# Editing a minibinder against an mRNA-degrading endonuclease

The starting design is an 85-residue helical minibinder, modelled against an mRNA-degrading endonuclease from Chloroflexota, or possibly one domain of it.

Target: MTECPDRGDLITCYFGDTSGHEQSGYRRALVLSPIVINYPSHLAIVCPTTNQKRGYPFEVDIPEGLKVTGVILVNQLRTVDWSSRNVEIIDHLPKYELSKVQSLIAKLIF

Starting binder: GEREKLYFFLMFLPGNDPELMEKAAKKFLKKMSKKEIKEVIREFFSYIKNKEDKKYIIEEAAENAKDNPDARKMVELMKEVLKEQ

Predicted starting complex, target first:
Amino acid sequence: MTECPDRGDLITCYFGDTSGHEQSGYRRALVLSPIVINYPSHLAIVCPTTNQKRGYPFEVDIPEGLKVTGVILVNQLRTVDWSSRNVEIIDHLPKYELSKVQSLIAKLIF
Amino acid sequence: GEREKLYFFLMFLPGNDPELMEKAAKKFLKKMSKKEIKEVIREFFSYIKNKEDKKYIIEEAAENAKDNPDARKMVELMKEVLKEQ
Repeated sequence: MTECPDRGDLITCYFGDTSGHEQSGYRRALVLSPIVINYPSHLAIVCPTTNQKRGYPFEVDIPEGLKVTGVILVNQLRTVDWSSRNVEIIDHLPKYELSKVQSLIAKLIF
Repeated sequence: GEREKLYFFLMFLPGNDPELMEKAAKKFLKKMSKKEIKEVIREFFSYIKNKEDKKYIIEEAAENAKDNPDARKMVELMKEVLKEQ
């Protein structure tokens, strides 16, 4: 079932490059941009997640009990075309952790 | 650079945090000309084919800007770009 992702969704997304210079593959990520932007643009801003916690200040812990584990890498945000990358929505980040991510984005980007 | 940051800011519009929106808008208006800001807005809108969807995005941005002056100015620039199309 293909659905447009919304702010707070935890997704799997294909990060492939047909140019052949980088490894491709499915990555888990948090969606940051809202559906009102994502749907008409076919784009979304995402932050990847990882199970390899390093303890850096730009890491936000994913709470227990979700289908995604580990940390959100807030400094690695990027824009993706969700409609062409085989996006699957697999969980949703609670408000508290999403709020922490948004606060870090403000400090890092703006 | 500042163009990429403004592009990400536009992708967060409409945002849920009016203080963040105002702080970011103030920064961009100090560091970029209106011409440069409008160029980035045009690039952002190039990914959105439907004019009505662009209008809806602007309306959501205006609601999130509330009475904040720099956020409102950014919304006015978005409206100016829409009128050109």

All structures and effects described here are computational predictions, and none has been confirmed by experiment.

The site is largely hydrophobic. Binder helix 1 lays F8, M11 and F12 across target L32, I37, I105 and the L43–I45 strand, and the backbone of F12 hydrogen-bonds to target R7. Binder F9, L20, A24, K27 and F28 gather around the target's terminal F110. Helices 3 and 4 and the loop between them cover the target from V36 to L43.

Each round is compared with the incumbent, the best design so far.

## Round 1: L20M/K27R

With L20M/K27R, predicted affinity is essentially unchanged. In binder helix 2, arginine reproduces the lysine's packing on target F110 and its hydrogen bond to that residue's backbone. Methionine keeps the leucine's contact with target A106 but gives up F110. Both edits preserve the general chemistry, and the incumbent stays.

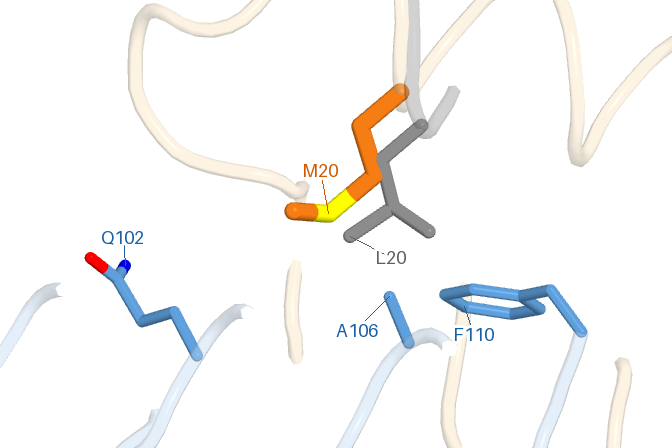
L20M near target Q102, A106 and F110, with the old side chain in gray, the new one in orange and target residues in blue. In every panel, a dashed line is a polar contact in that particular model; the text counts only contacts that most of the models share.

## Round 2: I48M

I48M is predicted to weaken binding. Binder I48, in the loop after helix 3, rests on target S41. The methionine variant cannot be placed reliably on the target, so its contacts offer no explanation, and isoleucine stays.

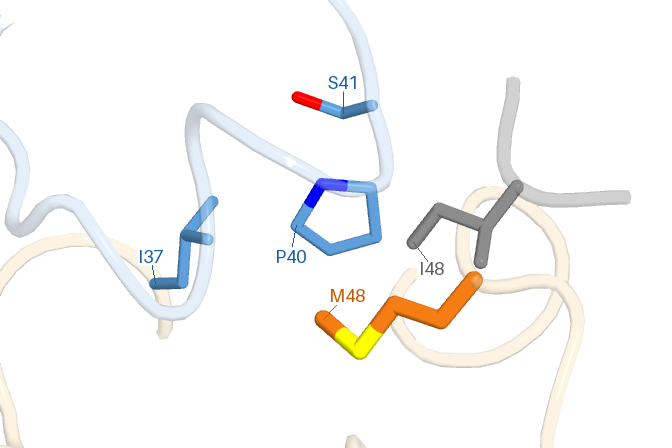
I48M beside target I37, P40 and S41.

## Round 3: F12L

F12L greatly increases predicted affinity. This helix 1 position keeps its backbone hydrogen bond to target R7 and its packing on L32, but trades target I105 for I45. Binder M11 also loses target A44. The smaller leucine probably fits among these aliphatic side chains more easily than a rigid ring does. F12L is carried forward.

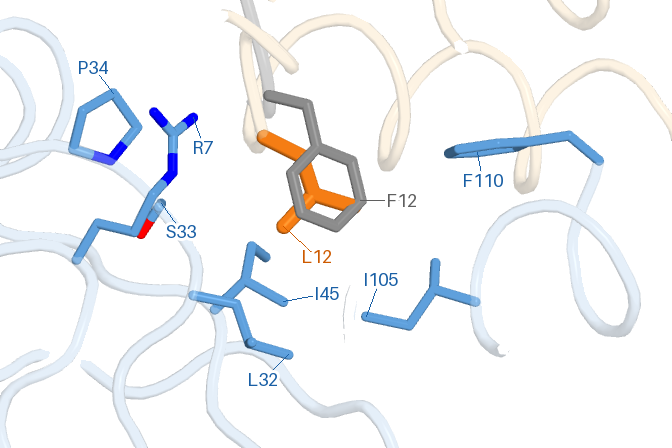
F12L among target R7, L32, S33, P34, I45, I105 and F110.

## Round 4: F8I

F8I is predicted to be tolerated, with no clear gain. The helix 1 phenylalanine packs on target I45 and L77, which the shorter isoleucine only grazes, while binder M11 regains target A44. The two shifts may offset each other. The incumbent is unchanged.

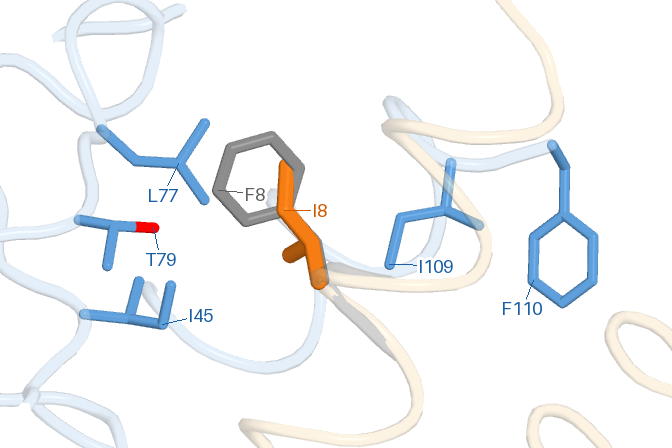
F8I near target I45, L77, T79, I109 and F110.

## Round 5: N16G

The N16G variant outperforms the incumbent in silico. The asparagine, in the loop after binder helix 1, only brushes target Q102, and the glycine only brushes target R7. Such faint contacts do not explain the gain, though glycine's backbone freedom may let the loop turn with less strain. N16G is kept.

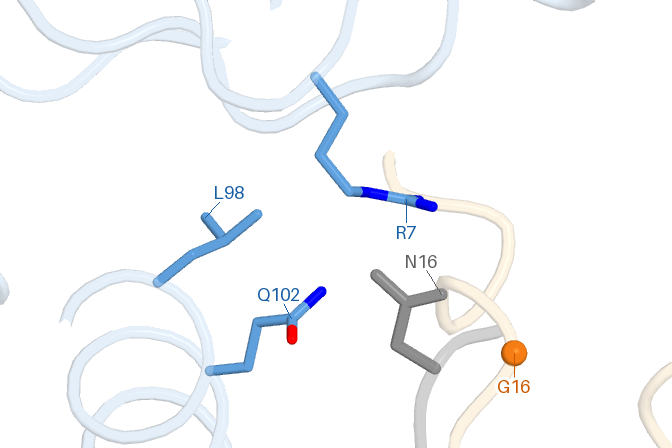
N16G with target R7, L98 and Q102.

## Round 6: F9M

F9M is predicted to be severely damaging. Both side chains reach from helix 1 to target F110, but methionine replaces a broad ring with a narrow, flexible chain. Nearby, binder L13 loses target P34 and I37, while binder F8 gains target I109 and binder P14 gains I37. Ring-to-ring packing may hold the helix in its preferred position. F9 stays.

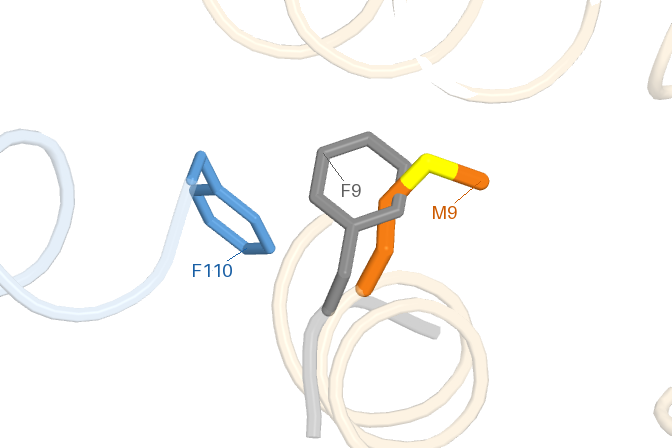
F9M against target F110.

## Round 7: K5L/L12I

Predicted affinity decreases with K5L/L12I. Binder L5 packs on target I109, as the lysine does. Binder I12 retains target R7, L32 and I45 but loses S33 and F110, which leucine reaches in the current incumbent. Binder L13 also loses target P34 and I37. Branching next to the backbone may suit position 12 poorly, but either edit could be responsible, and neither is kept.

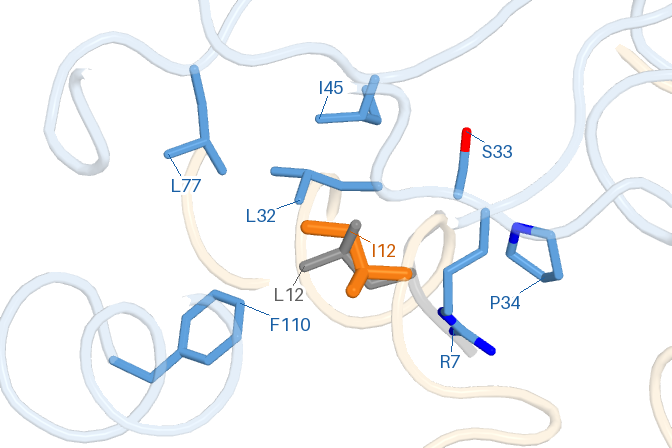
L12I among target R7, L32, S33, P34, I45, L77 and F110.

## Round 8: A24L/Y47H

A24L/Y47H underperforms badly in silico. Binder L24 in helix 2 still meets target F110, and H47 in helix 3 still meets target L43. Around F110, however, binder K27 loses its packing while K5 and F8 move in. The bulkier leucine may crowd this cluster, or the more polar histidine may cover L43 less well than tyrosine. The pair is discarded.

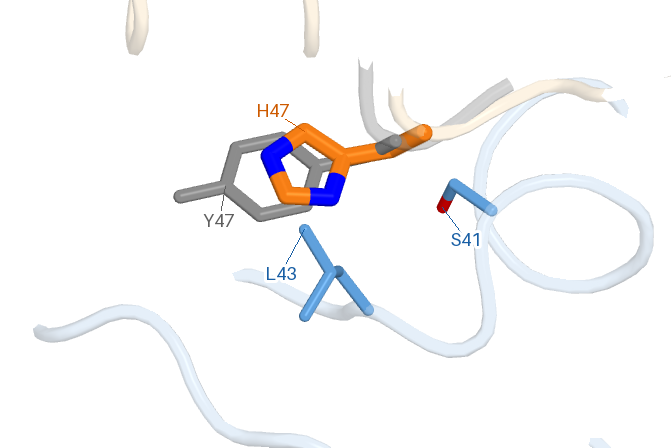
Y47H beside target S41 and L43.

## Round 9: Y7F/D17P

Y7F/D17P is predicted to strengthen binding. In binder helix 1, Y7 only skims target L43, I45 and T79, whereas F7 packs on L43. In the following loop, D17 has no stable partner, whereas P17 packs on target Q102. Binder P14 gains target V36 and a backbone hydrogen bond to R7, although binder L13 and K27 lose some packing.

Removing the hydroxyl may suit the nonpolar strand, and proline may stiffen the loop. Their contributions cannot be separated, and both edits join the incumbent.

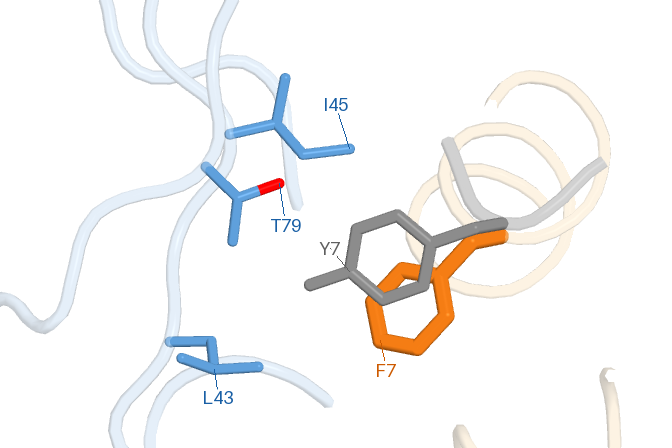
Y7F near target L43, I45 and T79.

## Round 10: F8I/M11T

F8I/M11T is predicted to be harmful. Binder I8 keeps target L77 and exchanges I45 for F110. Binder M11 spans target I37, L43, A44 and I45, but the short, polar threonine reaches only I37 and I45. Since F8I alone is neutral on an earlier incumbent, the lost reach at position 11 is the likelier cause. Neither edit is kept.

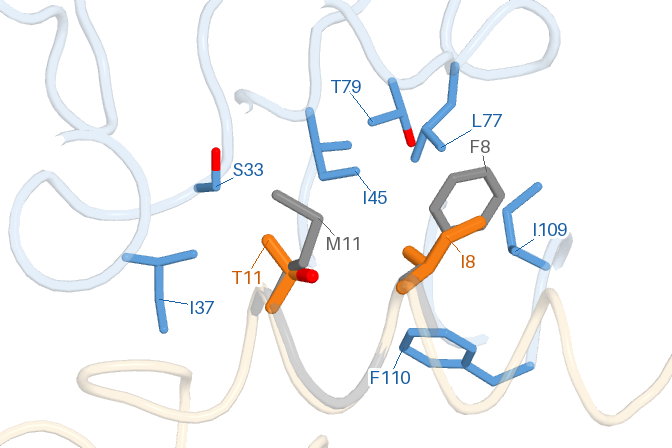
M11T and F8I with target S33, I37, I45, L77, T79, I109 and F110.

## Round 11: M11S/G15S

Predicted affinity falls sharply with M11S/G15S. Of the methionine's target partners, serine retains only I45. In the binder loop, S15 keeps the glycine's backbone hydrogen bond to target R7, adds a side-chain bond to it, and packs on R7 and P34. Yet binder L12 and P14 both lose their backbone bonds to R7. The new bond appears to be poor compensation for lost packing and a disturbed loop, so the incumbent stands.

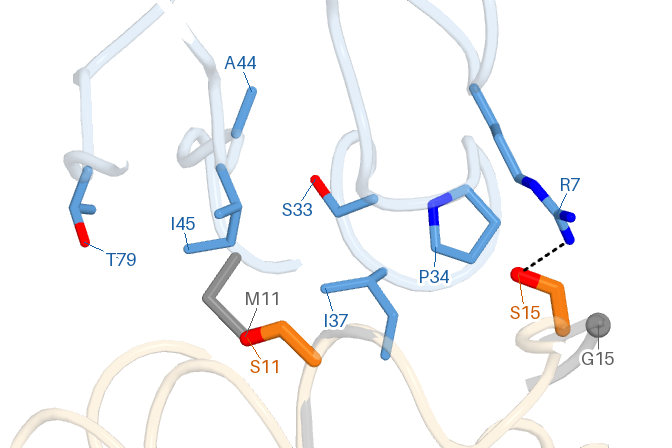
M11S and G15S with target R7, S33, P34, I37, A44, I45 and T79.

## Round 12: G15N/Y47S

G15N/Y47S is predicted to weaken binding substantially. Binder N15 keeps the backbone bond to target R7 and packs on R7 and P34, but binder P14 again loses its bond to R7. Binder Y47 covers target S41 and L43, which serine scarcely reaches, and binder I57 loses target V36. Crowding in the loop and loss of the ring are both plausible causes. The pair is dropped.

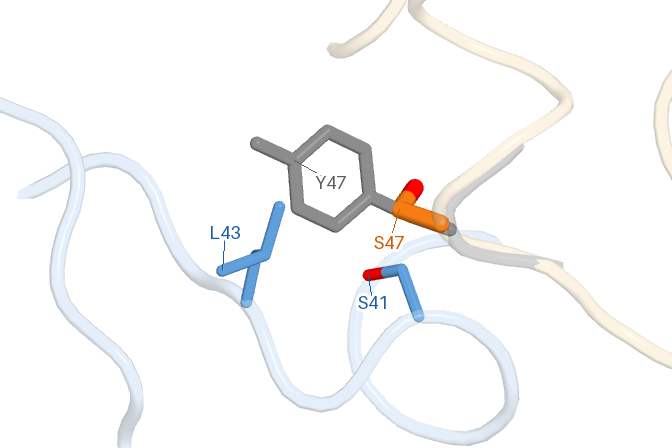
Y47S beside target S41 and L43.

## Round 13: N50D

N50D is predicted to be harmless but brings no advantage. Neither side chain at this binder loop position makes lasting contact with the target, which probably explains why the added negative charge matters so little. N50 remains.

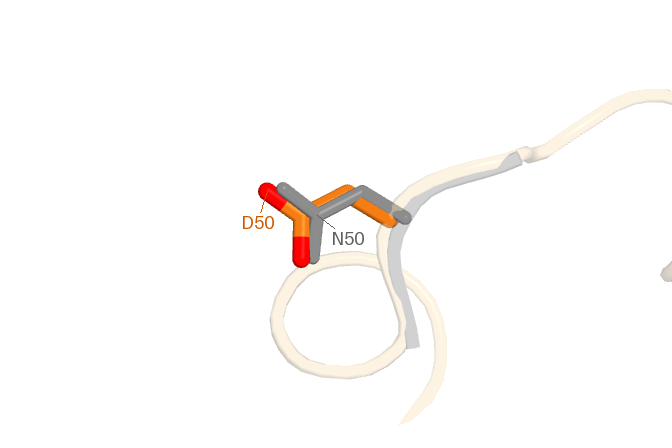
N50D, with no target residue close enough to be drawn.

## Round 14: F8L/Y56W

F8L/Y56W performs about as well as the incumbent in silico. Binder L8 holds target I45 but lets go of L77. In helix 4, tryptophan packs on target V36 just as tyrosine does. Binder M11 gains target T79, and binder E60 gains V36. Both positions seem to accept another hydrophobic shape, though opposing effects could cancel. The edits are not adopted.

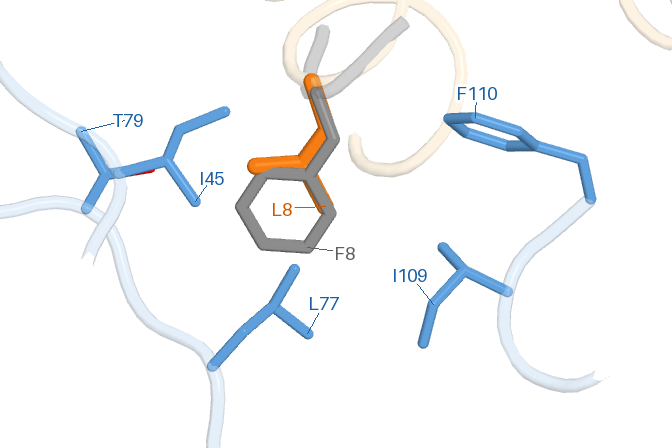
F8L near target I45, L77, T79, I109 and F110.

## Round 15: I57L

I57L causes a large decrease in predicted affinity. From binder helix 4, isoleucine packs on both target V36 and I37, while leucine keeps only I37. The two side chains are isomers, so the loss points to shape: isoleucine's branch near the backbone may be what reaches V36. I57 stays.

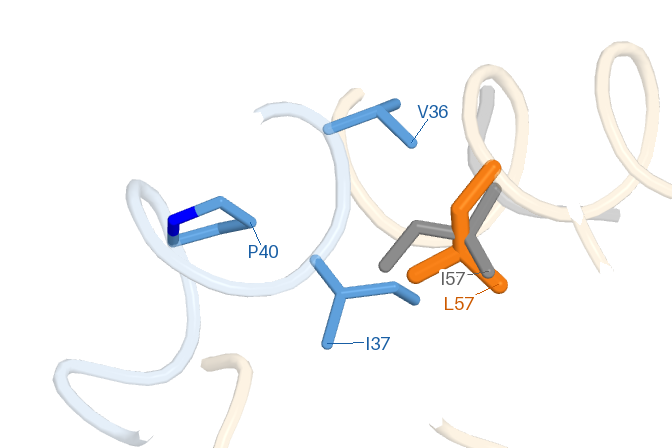
I57L against target V36, I37 and P40.

## Round 16: I57F

I57F is predicted to be highly damaging. Phenylalanine also retains target I37 and loses V36. Binder I48 shifts from target P40 and S41 onto I37, and binder P14 loses I37. Extra bulk seems to rearrange the neighbors without reproducing isoleucine's fit, and the incumbent is retained.

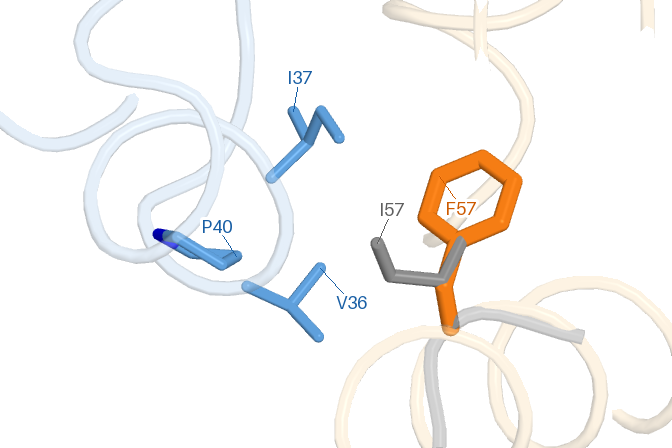
I57F against target V36, I37 and P40.

## Round 17: F8I

On the present incumbent, F8I is predicted to be advantageous. Isoleucine keeps the phenylalanine's packing on target I45 and L77 and adds F110. In round 4, the same edit is neutral and only grazes I45 and L77. The binder has since acquired N16G, Y7F and D17P, which may seat helix 1 differently, so an edit's value can depend on its background. F8I is carried forward.

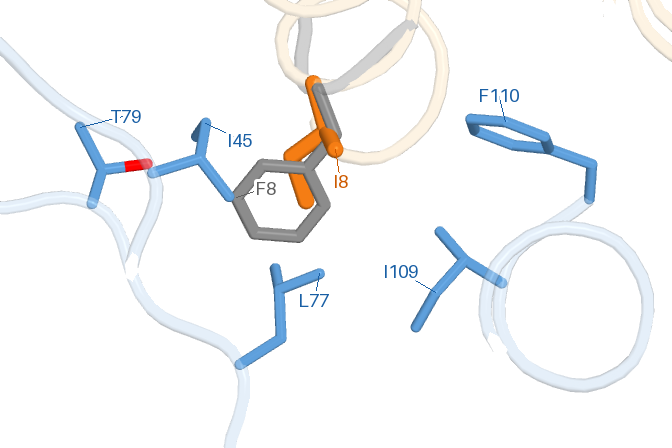
F8I near target I45, L77, T79, I109 and F110.

## Round 18: F28D

F28D is predicted to be very harmful. The helix 2 phenylalanine packs on target F110, whereas aspartate finds no steady target partner. Binder I8 also loses F110, and binder K5 loses target I109. A short, charged side chain probably loosens this whole hydrophobic cluster. F28 stays.

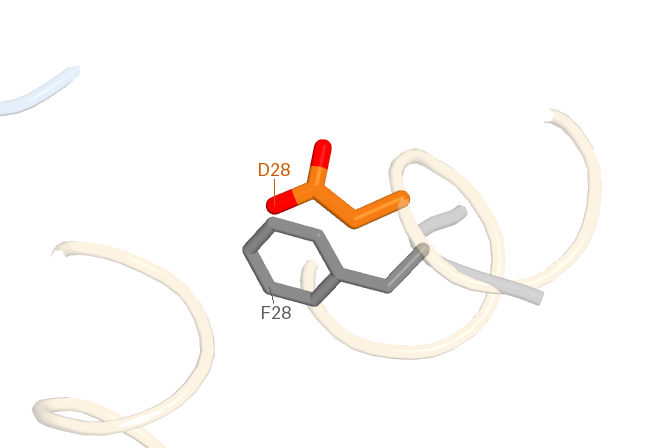
F28D, with the old binder laid onto the new pose and no target residue close enough to be drawn.

## Round 19: G15A/I57R

The G15A/I57R variant underperforms by a wide margin in silico. In the incumbent, binder G15 bonds to target R7 through its backbone, and binder I57 packs on target V36 and I37. The variant has no trustworthy pose, so its contacts cannot be compared. A charged arginine is an unlikely fit for that nonpolar patch, but the alanine may also contribute. Neither edit is kept.

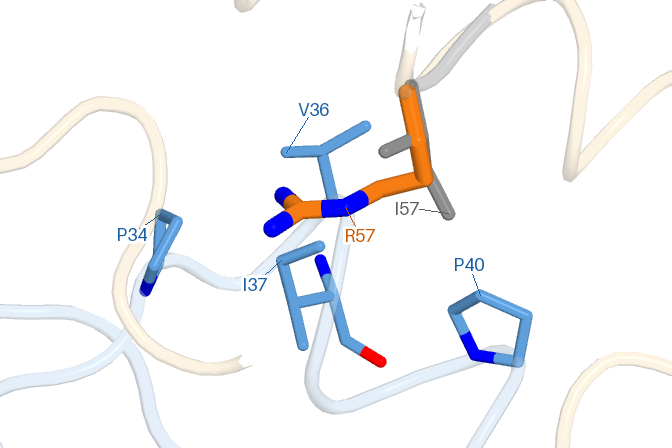
I57R near target P34, V36, I37 and P40, with the variant laid onto the earlier design's pose.

## The final design

The best design is the incumbent from round 17, carrying Y7F/F8I/F12L/N16G/D17P. Its interface is confidently modelled, and it far outperforms the starting design in silico.

Final binder: GEREKLFIFLMLLPGGPPELMEKAAKKFLKKMSKKEIKEVIREFFSYIKNKEDKKYIIEEAAENAKDNPDARKMVELMKEVLKEQ

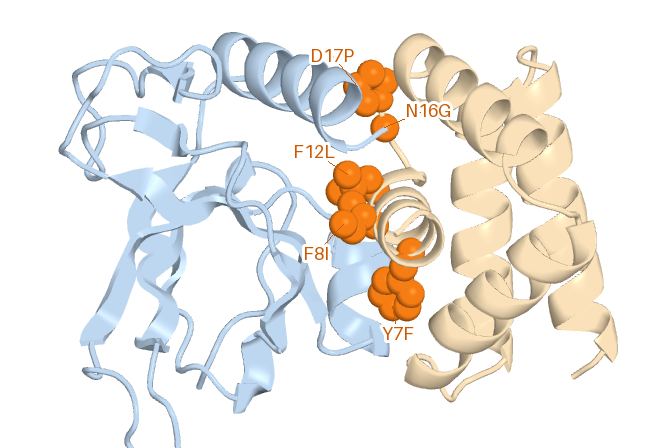
The whole final complex, with the target in pale blue, the binder in pale orange and side chains that differ from the start as orange spheres.

## What this target wants from a binder

The predictions favor closely fitted hydrophobic side chains along binder helix 1. Leucine at 12 suits target L32 and I45, and a long methionine at 11 spans target I37 and the L43–I45 strand. Position 8 is more permissive, with isoleucine preferred in the final background. Phenylalanine at 7, against target L43, is favored jointly with proline at 17.

Around target F110, the models favor phenylalanines at binder 9 and 28. Along target V36 to L43, they favor isoleucines at binder 57 and 48. Binder A24 and Y47 are sensible to retain, although their replacements come only in paired edits.

At target R7, the favored arrangement uses backbone hydrogen bonds from binder L12, P14 and G15, with another glycine at 16. Every variant with a side chain at 15 fares much worse in silico, though each also carries a second edit.

The predictions argue against short polar residues at binder 11, 28 and 47, and against assuming that hydrophobic residues are interchangeable: F9M and I57L both carry large predicted costs.